Step notes on a designed minibinder against methenyltetrahydrofolate cyclohydrolase

The most distinctive residue of this site was a tryptophan, held on a target loop between a serine and an isoleucine and open to a binder's side chains. The target was methenyltetrahydrofolate cyclohydrolase from Bacteroidota, an enzyme of folate-dependent one-carbon metabolism.

Target sequence: MALEMDAFLPATPYGIMTLLERYNIDTRGKNCVVIGRSRIVGRPMSILMSSKGNPGDATVTLVHSHTPNIEEYTQKADIIIVALGAPKYLKGNMIKEGAVIVDVGITRVEDDGERGYHLEGDVDYETCEPKASWITPVPGGVGPMTRAMLMKNTLLAYKRYNK

The binder was a minibinder of 85 residues, built from four helices.

Starting design: RPPSYDEAFVERLQGLSLDEIAREWLIRVQFNYGGNEELIEGYRQDILYEARELYGEADPELYEEIRDLTHRIFDRIFAAIRAAQ

The two are predicted to dock like this:
């Protein structure tokens, strides 16, 4: 069988809440689905997203590997947080148009490329991105901009204002 | 169409000092890696590898500037993570 790369530990729940705030993602009154019930991400996120605040004040459904028909929940969700460690689990046919997608999973997958591997998230970026209103890319995976190009744009911003 | 995640990130960097830019990068990398220094260092090395492949021969001055800024940002990121531990 092909070797599976180790899944990385996901981002901190507070880090995720900070990200939502900084990008002005409105969560109040929204339907949020959390896929994965880990002690370090899924469960804390279900608590934080349903807590008083913005980010927060969402109706949260926590789903997991024993939840039948997960797509029934994800297809209605305004916000989906995926923290399974299962590469490309969430696909475009499981989400509605305009969904906010937070991909927390990161898995190193061996390949024949220059580095011998690439990173995959839990979200199938290619099928989800055209439908999503906001979606986090996986570093080193499929995204609109390479990491070097993102740093080049950082350099241009820095030079324009800081000489 | 609204800006992509990466486009919005670049927009947030306009007008910022180096310390503020490093804080924006810290938030970004912590989202993916938390405080895992090995993974964050790997991300730094991935930036440097890609920059060398894209610009190392074609535009060596640009590559050097990207490399230098990358180190200045990530040195600040690691300092912040270690201070929080």
């Amino acid at each position: 069988m092909a070797l599976e790369m180790d899944a990385f530990l996901p981002a901190t729940p507070y880090g995720i809440m900070t990200l939502l705030e900084r990008y002005n993602i409105d969560t109040r009154g929204k339907n949020c689905v959390v896929i994965g019930r880990s002690r370090i991400v899924g469960r804390p996120m279900s608590i934080l997203m349903s807590s008083k605040g913005n980010p927060g004040d969402a109706t949260v459904t926590l789903v997991h590997s024993h939840t039948p028909n997960i797509e029934e929940y994800t297809q209605k969700a305004d916000i989906i947080i995926v923290a399974l460690g299962a590469p490309k689990y969430l696909k475009g046919n499981m989400i509605k148009e305009g969904a906010v997608i937070v991909d927390v999973g990161i898995t190193r997958v061996e390949d024949d490329g220059e580095r011998g591997y690439h990173l995959e998230g839990d979200v199938d970026y290619e099928t989800c991105e055209p439908k999503a209103s906001w979606i986090t890319p996986v570093p080193g995976g499929v995204g609109p901009m390479t990491r070097a190009m993102l740093m080049k744009n950082t350099l241009l911003a820095y030079k324009r204002y800081n000489k | 169409r609204p800006p992509s995640y990466d486009e919005a990130f670049v927009e947030r960097l306009q007008g910022l000092s180096l310390d503020e830019i490093a804080r924006e990068w810290l938030i970004r990398v912590q989202f993916n890696y938390g405080g895992n220094e090995e993974l964050i260092e790997g991300y730094r090395q991935d930036i440097l590898y890609e920059a060398r492949e894209l610009y190392g021969e074609a535009d060596p001055e640009l590559y050097e500037e990207i490399r230098d800024l990358t180190h200045r940002i990530f040195d600040r990121i690691f300092a912040a993570i270690r201070a929080a531990q």

The tryptophan is the target's Trp134. Around it lay Leu19 and Tyr23 from a target helix and Thr136 and Pro137 from the same loop, and the binder's Tyr5, on helix 1, rested against all of them. Further along, the target offered a helix with Arg147, Leu150, Met151, Thr154 and Tyr158. There the binder's Trp25 lay against Leu150 and Met151, while its Asp46 and Glu50 formed salt bridges with Arg147. Both the structures and the outcomes below were computed by a structure prediction model, not measured, and real binding may differ.

The first step joined two replacements, N32M/L54Y, and the calculation ranked the result level with the starting design, which remained the working design. Asn32, on helix 2, had rested on the target's Pro139; Met32 made only faint contact with Ile106 and Pro137. On helix 3, Tyr54 gained firmer contact with the target's Thr146 and Ala148 than Leu54 had. A loss at one position may have offset a gain at the other, though the pair was not separated.

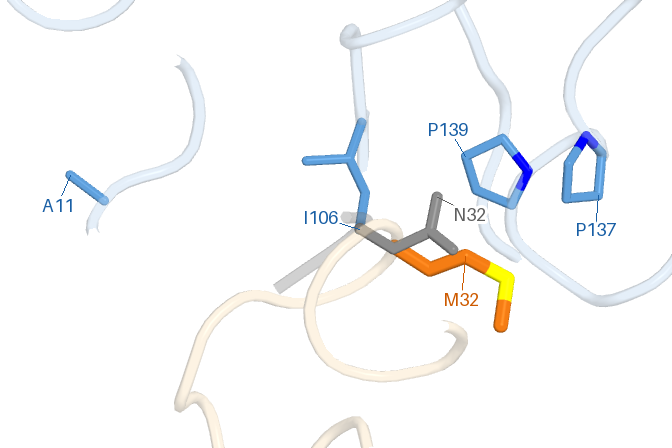
N32M, with the old side chain in gray, the new one in orange and the target's Ala11, Ile106, Pro137 and Pro139 in blue. Dashes in these pictures mark polar contacts in a single prediction; the text follows the consensus of the predictions, so the two can differ.

The next step was F9L/L16I, and it was predicted to bind far worse, so it was dropped. In the working design, Phe9 on helix 1 lay against the target's Leu150, and the backbone of Leu16, in the following loop, hydrogen-bonded to Asn162. With both replacements the model found no placement it could trust, so there were no new contacts to read. Leucine is smaller than phenylalanine and may have filled the space by Leu150 less well, but the pair cannot be divided.

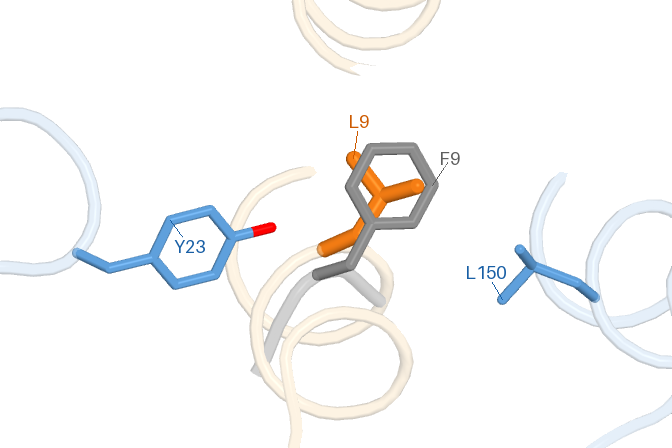
F9L, with the variant laid onto the earlier design's pose, near the target's Tyr23 and Leu150.

A8L came next and was expected to be a stronger binder; it became the working design. Position 8 is on helix 1, facing the target's Tyr23. Alanine already touched that ring, and leucine touched the same residue with a larger nonpolar side chain, which probably covered more of it.

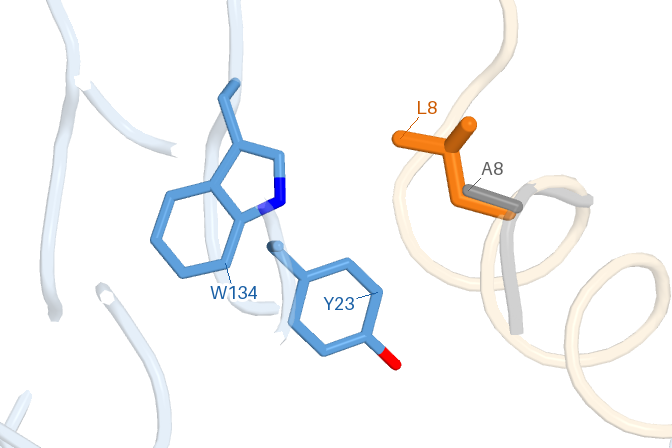
A8L beside the target's Tyr23 and Trp134.

The same position was then changed again, L8H, and this was disfavored by the calculation, so Leu8 stayed. His8 still lay on the target's Tyr23 and even added Trp134. Elsewhere, the binder's Leu69 and Arg72 lost their contacts with the target's Tyr158. Histidine is more polar than leucine, which may be why an extra aromatic neighbor did not compensate.

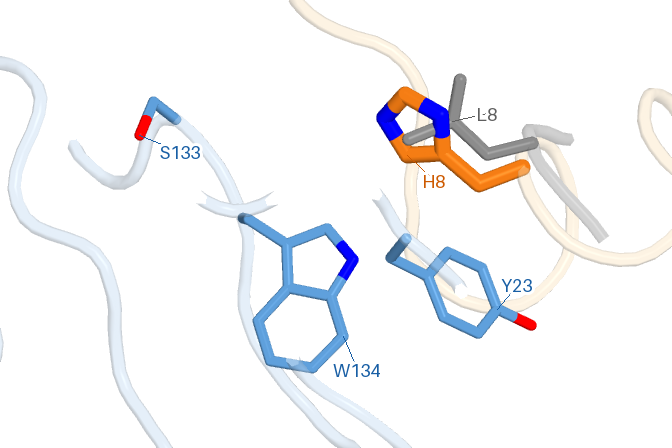
L8H beside the target's Tyr23, Ser133 and Trp134.

Y5F, a replacement that removes only a hydroxyl, was expected to enhance affinity and was carried forward. Phe5, on helix 1, kept its contacts with the target's Tyr23, Trp134 and Pro137, and it also rested on Leu19. The tyrosine's hydroxyl had shown no hydrogen bond to the target, so losing it probably cost nothing and left a less polar face against a largely nonpolar pocket. The binder's Asn32 also gained a hydrogen bond to the backbone of Pro137.

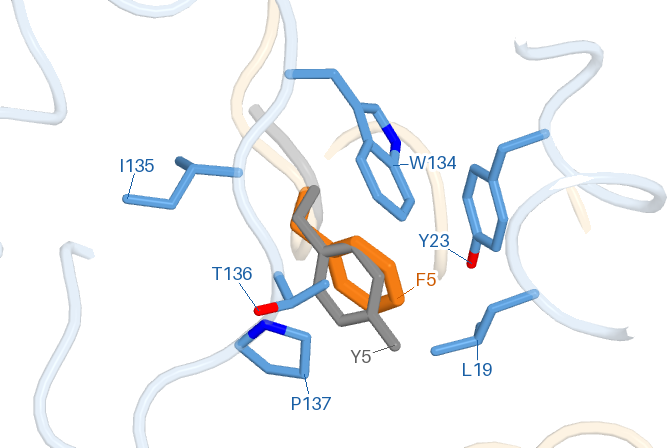
Y5F among the target's Leu19, Tyr23, Trp134, Ile135, Thr136 and Pro137.

L13E/N36I was expected to be a much weaker binder, and the working design did not change. Leu13, on helix 1, had lain against the target's Thr154. Glu13 kept that contact and added a hydrogen bond to it, while position 36, in a loop, had no steady target contact before or after. Phe5 lost its contact with the target's Leu19. Burying a charge where leucine had been may have cost more than one hydrogen bond returned, though N36I could have contributed.

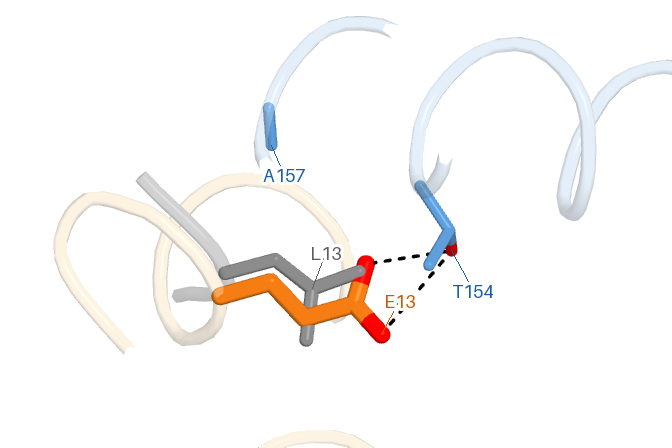
L13E beside the target's Thr154 and Ala157.

F5E/N36D returned to the pocket around Trp134. The calculation disfavored it strongly, and Phe5 was kept. Glu5 hydrogen-bonded to the target's Tyr23 and still touched Trp134 and Pro137, but contact with Leu19 was gone, as was Asn32's hydrogen bond to the backbone of Pro137. A negative charge probably sat poorly among these mostly nonpolar side chains. Asp36 touched nothing steadily, yet its share was not tested alone.

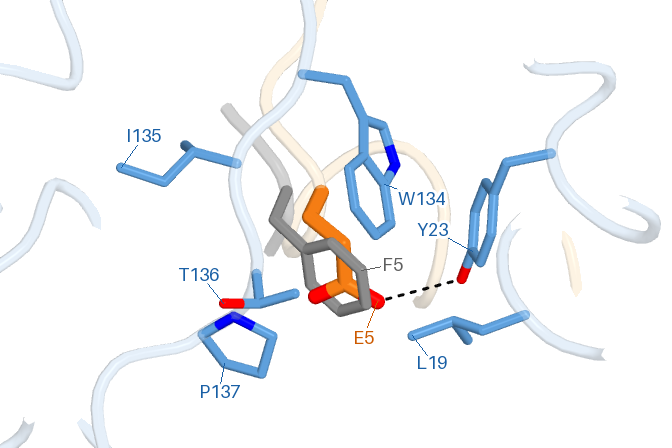
F5E among the target's Leu19, Tyr23, Trp134, Ile135, Thr136 and Pro137.

P2R, near the start of the chain, left predicted affinity essentially unchanged, and Pro2 stayed in the working design. The proline had only grazed the target's Ala132 and Ser133; the arginine rested more firmly on Ser133. It formed no hydrogen bond or salt bridge there, which may be why the longer side chain brought no benefit.

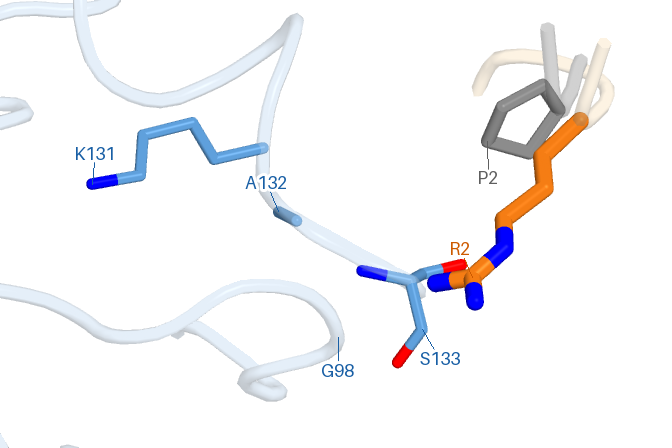
P2R beside the target's Gly98, Lys131, Ala132 and Ser133.

R12L/R23Y was predicted to bind worse and was set aside. Arg12, on helix 1, had hydrogen-bonded to the backbone of the target's Arg22 and lain along Arg22 and Tyr23; Leu12 kept only Tyr23. Arg23, on helix 2, had put a like charge near the target's Arg22, and Tyr23 of the binder removed it without making a steady contact. The lost hydrogen bond at position 12 is a likely cost, but the two changes were made together.

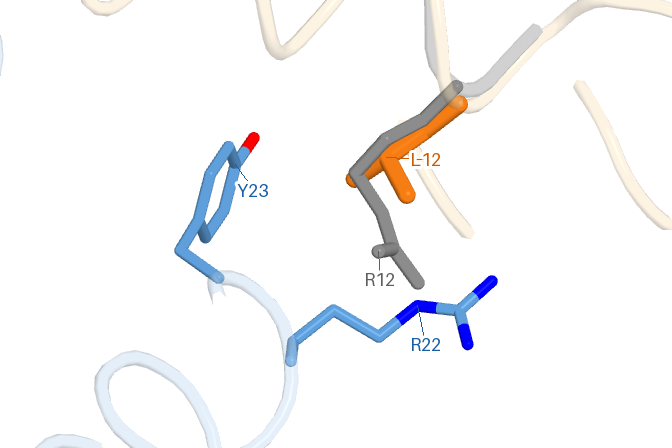
R12L beside the target's Arg22 and Tyr23.

G15V/S17Y, in the loop between helices 1 and 2, was expected to reduce affinity, so the working design stood. Val15 settled on the target's Tyr161, which Gly15 had only grazed, and position 17 touched Tyr161 both as serine and as tyrosine. Added contact therefore did not explain the result. Glycine allows backbone shapes that valine resists, so strain in the loop is one possibility.

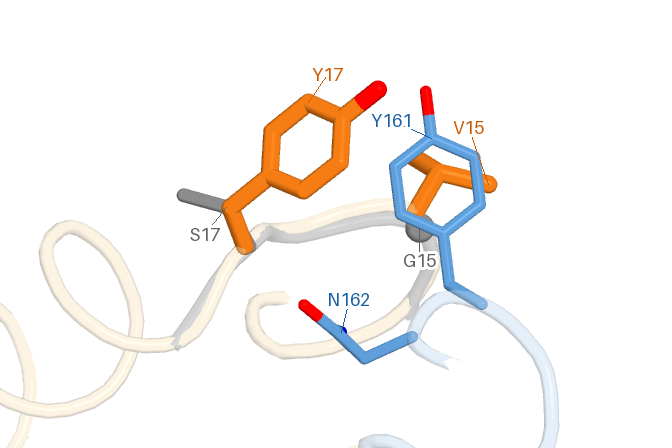
G15V and S17Y beside the target's Tyr161 and Asn162.

I66F, on helix 4, was ranked about equal to the working design and was not adopted. Ile66 lay on the target's Met151 and Lys152; Phe66 kept both and reached Ala148 as well. Leu69, one turn along the same helix, lost its contact with Met151. The surface apparently accepted either nonpolar side chain.

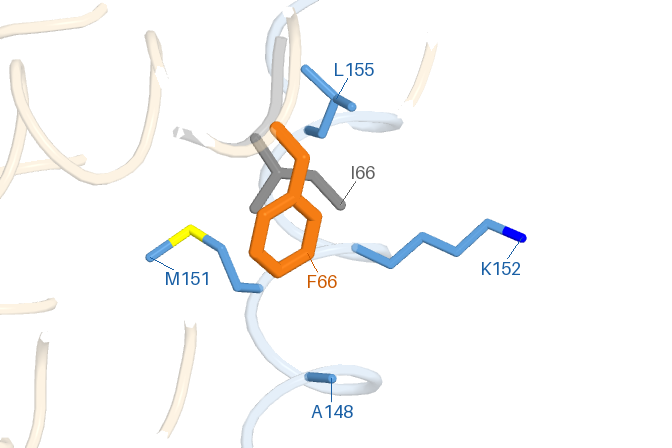
I66F beside the target's Ala148, Met151, Lys152 and Leu155.

W25D/G42D was predicted to bind far worse and went no further. Trp25, on helix 2, had covered the target's Leu150 and Met151 and hydrogen-bonded to Thr154, while the backbone of Gly42, on helix 3, hydrogen-bonded to Arg115. The model gave no dependable placement for the variant. Aspartate is small and charged, so it could hardly replace the tryptophan's broad nonpolar contact, but G42D may also have done harm.

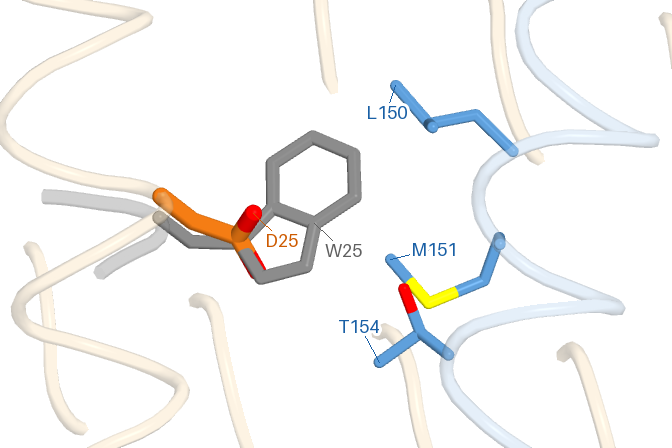
W25D, with the variant laid onto the earlier design's pose, near the target's Leu150, Met151 and Thr154.

S4D, just before helix 1, was expected to be a far weaker binder, and Ser4 was retained. Both side chains only grazed the target's Pro144, yet the binder's whole pose shifted. Phe5 lost Pro137, and Arg12 lost its hydrogen bond to the backbone of Arg22. The contacts show what was lost but not why one aspartate caused the shift.

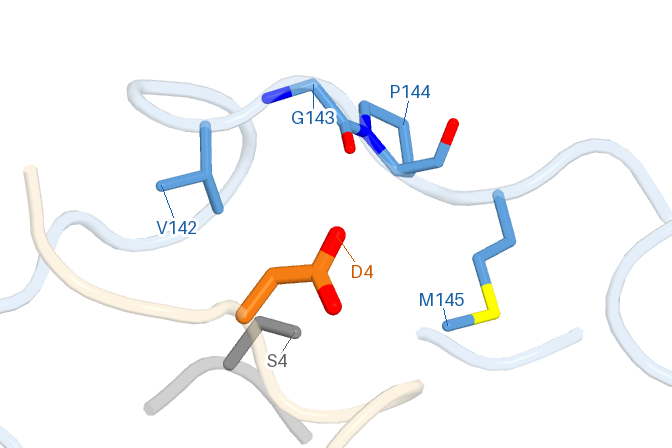
S4D, with the old binder laid onto the new pose, near the target's Val142, Gly143, Pro144 and Met145.

P2R was tried again, now as P2R/L54R, and this pair was favored by the calculation and became the working design. Here Arg2 formed a salt bridge with the target's Glu129 and hydrogen bonds to the backbone of Glu129 and Ala132, and it lay on Ser133. Arg54, on helix 3, only grazed Met149. The opposite charge of Glu129 is a plausible source of the gain, but P2R alone had made no difference and L54R was never tested alone, so the credit belongs to the pair.

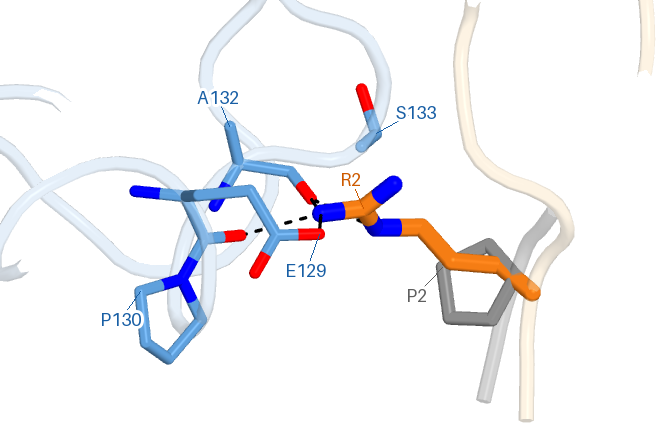
P2R beside the target's Glu129, Pro130, Ala132 and Ser133.

I73K, on helix 4, was predicted to bind much worse, and Ile73 stayed. The isoleucine had lain on the target's Met151; the lysine made no steady contact with the target. Tyr33 also lost its hydrogen bond to the backbone of Pro139. A charged side chain was probably a poor partner for methionine's nonpolar one.

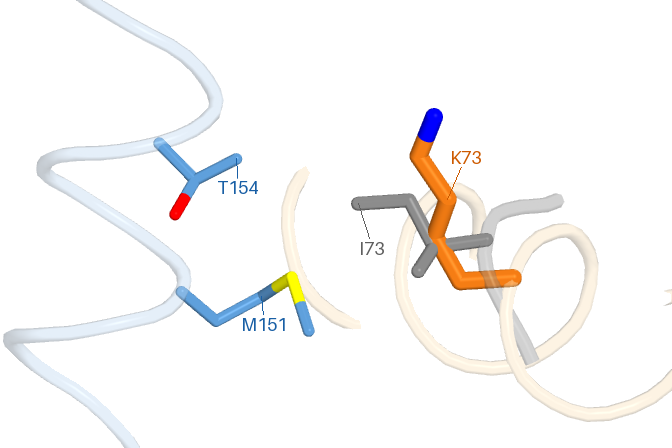
I73K beside the target's Met151 and Thr154.

L18I, at the start of helix 2, made no real difference to predicted binding, and the working design kept Leu18. Both side chains rested on the target's Tyr158. They are equal in size and similarly nonpolar, which probably explains the tie.

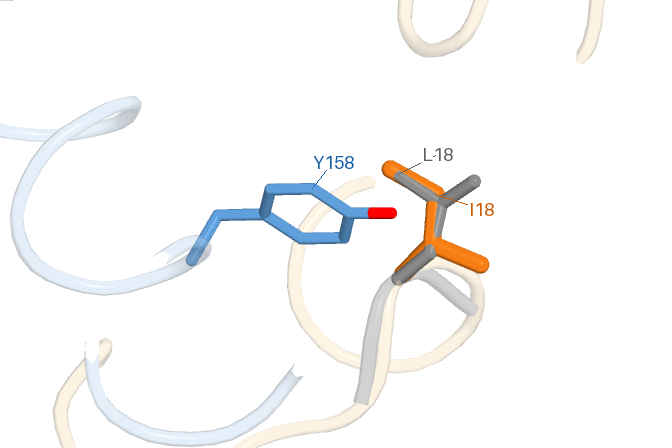
L18I beside the target's Tyr158.

R23E/I77V was expected to be a stronger binder and replaced the working design. On helix 2, Arg23 had placed a like charge near the target's Arg22; Glu23 formed a salt bridge with it instead. Position 77, on helix 4, had no steady target contact as either residue. Swapping repulsion for attraction is the likely reason, although I77V was not tested separately.

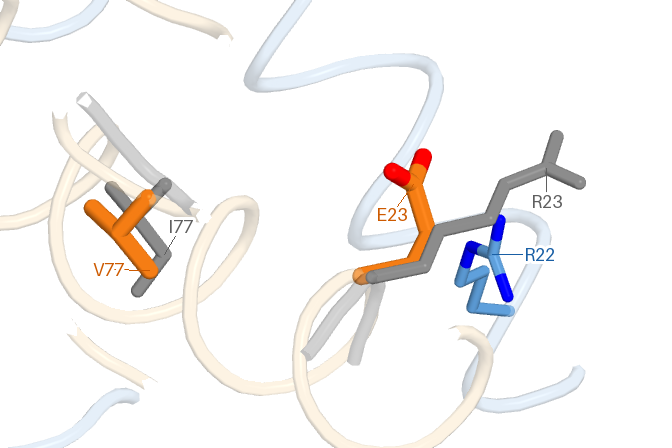
R23E and I77V, with the target's Arg22.

E24Y/I27Y, also on helix 2, was strongly disfavored by the calculation and was not carried forward. Glu24 had formed a salt bridge with the target's Arg22, and Ile27 had lain on the same residue. Tyr24 moved to the target's Met5, and Tyr27 to Asp6, Leu9 and Leu19, while Phe31 lost Ile16 and Val102. Losing the negative charge beside Arg22 may have hurt, but the two replacements cannot be told apart.

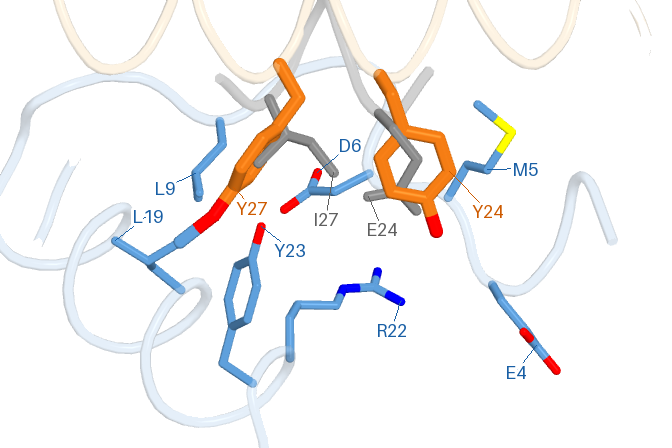
E24Y and I27Y among the target's Glu4, Met5, Asp6, Leu9, Leu19, Arg22 and Tyr23.

The best design was therefore the one reached with R23E/I77V, which also carried A8L, Y5F and P2R/L54R. It was predicted to bind far better than the starting design.

Final design: RRPSFDELFVERLQGLSLDEIAEEWLIRVQFNYGGNEELIEGYRQDILYEARERYGEADPELYEEIRDLTHRIFDRVFAAIRAAQ

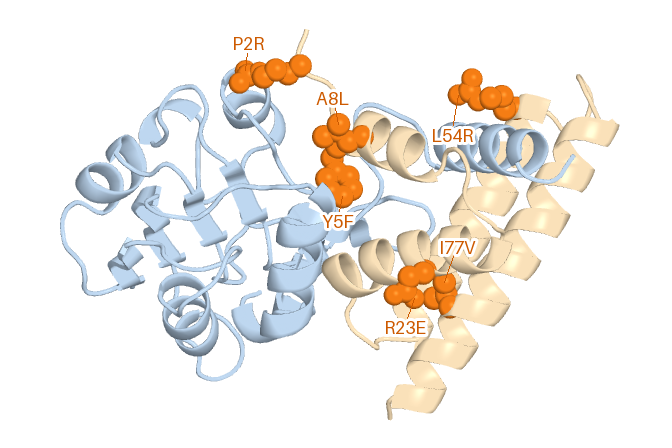
The whole final complex, with the target in pale blue, the binder in pale orange and the side chains that differ from the start as orange spheres.

Taken together, the predictions favored a binder that met this target with nonpolar side chains at the center and well-placed charges around them. Position 5, against Trp134, Tyr23 and Pro137, favored phenylalanine over tyrosine; glutamate fared far worse there, though alongside N36D. Position 8, on Tyr23, favored leucine over both alanine and histidine. Position 73 needed a nonpolar side chain for Met151, and lysine was a poor choice. Positions 18 and 66 also carried nonpolar contacts, but tolerated a change of shape. Phe9, Leu13 and Trp25 are best kept, with some doubt, since each was replaced only as part of a pair.

Around the target's Arg22, the predictions favored glutamate at positions 23 and 24 and arginine at 12, whose hydrogen bond went to the backbone; this evidence, too, came from paired replacements. Asp46 and Glu50 met Arg147 with opposite charge and were never varied. Arginine at position 2 helped only together with L54R. What to avoid was a charge set against the nonpolar surface, aspartate at position 4, and, more tentatively, bulk in the loop at 15 and 17, where extra contact with Tyr161 brought no predicted gain.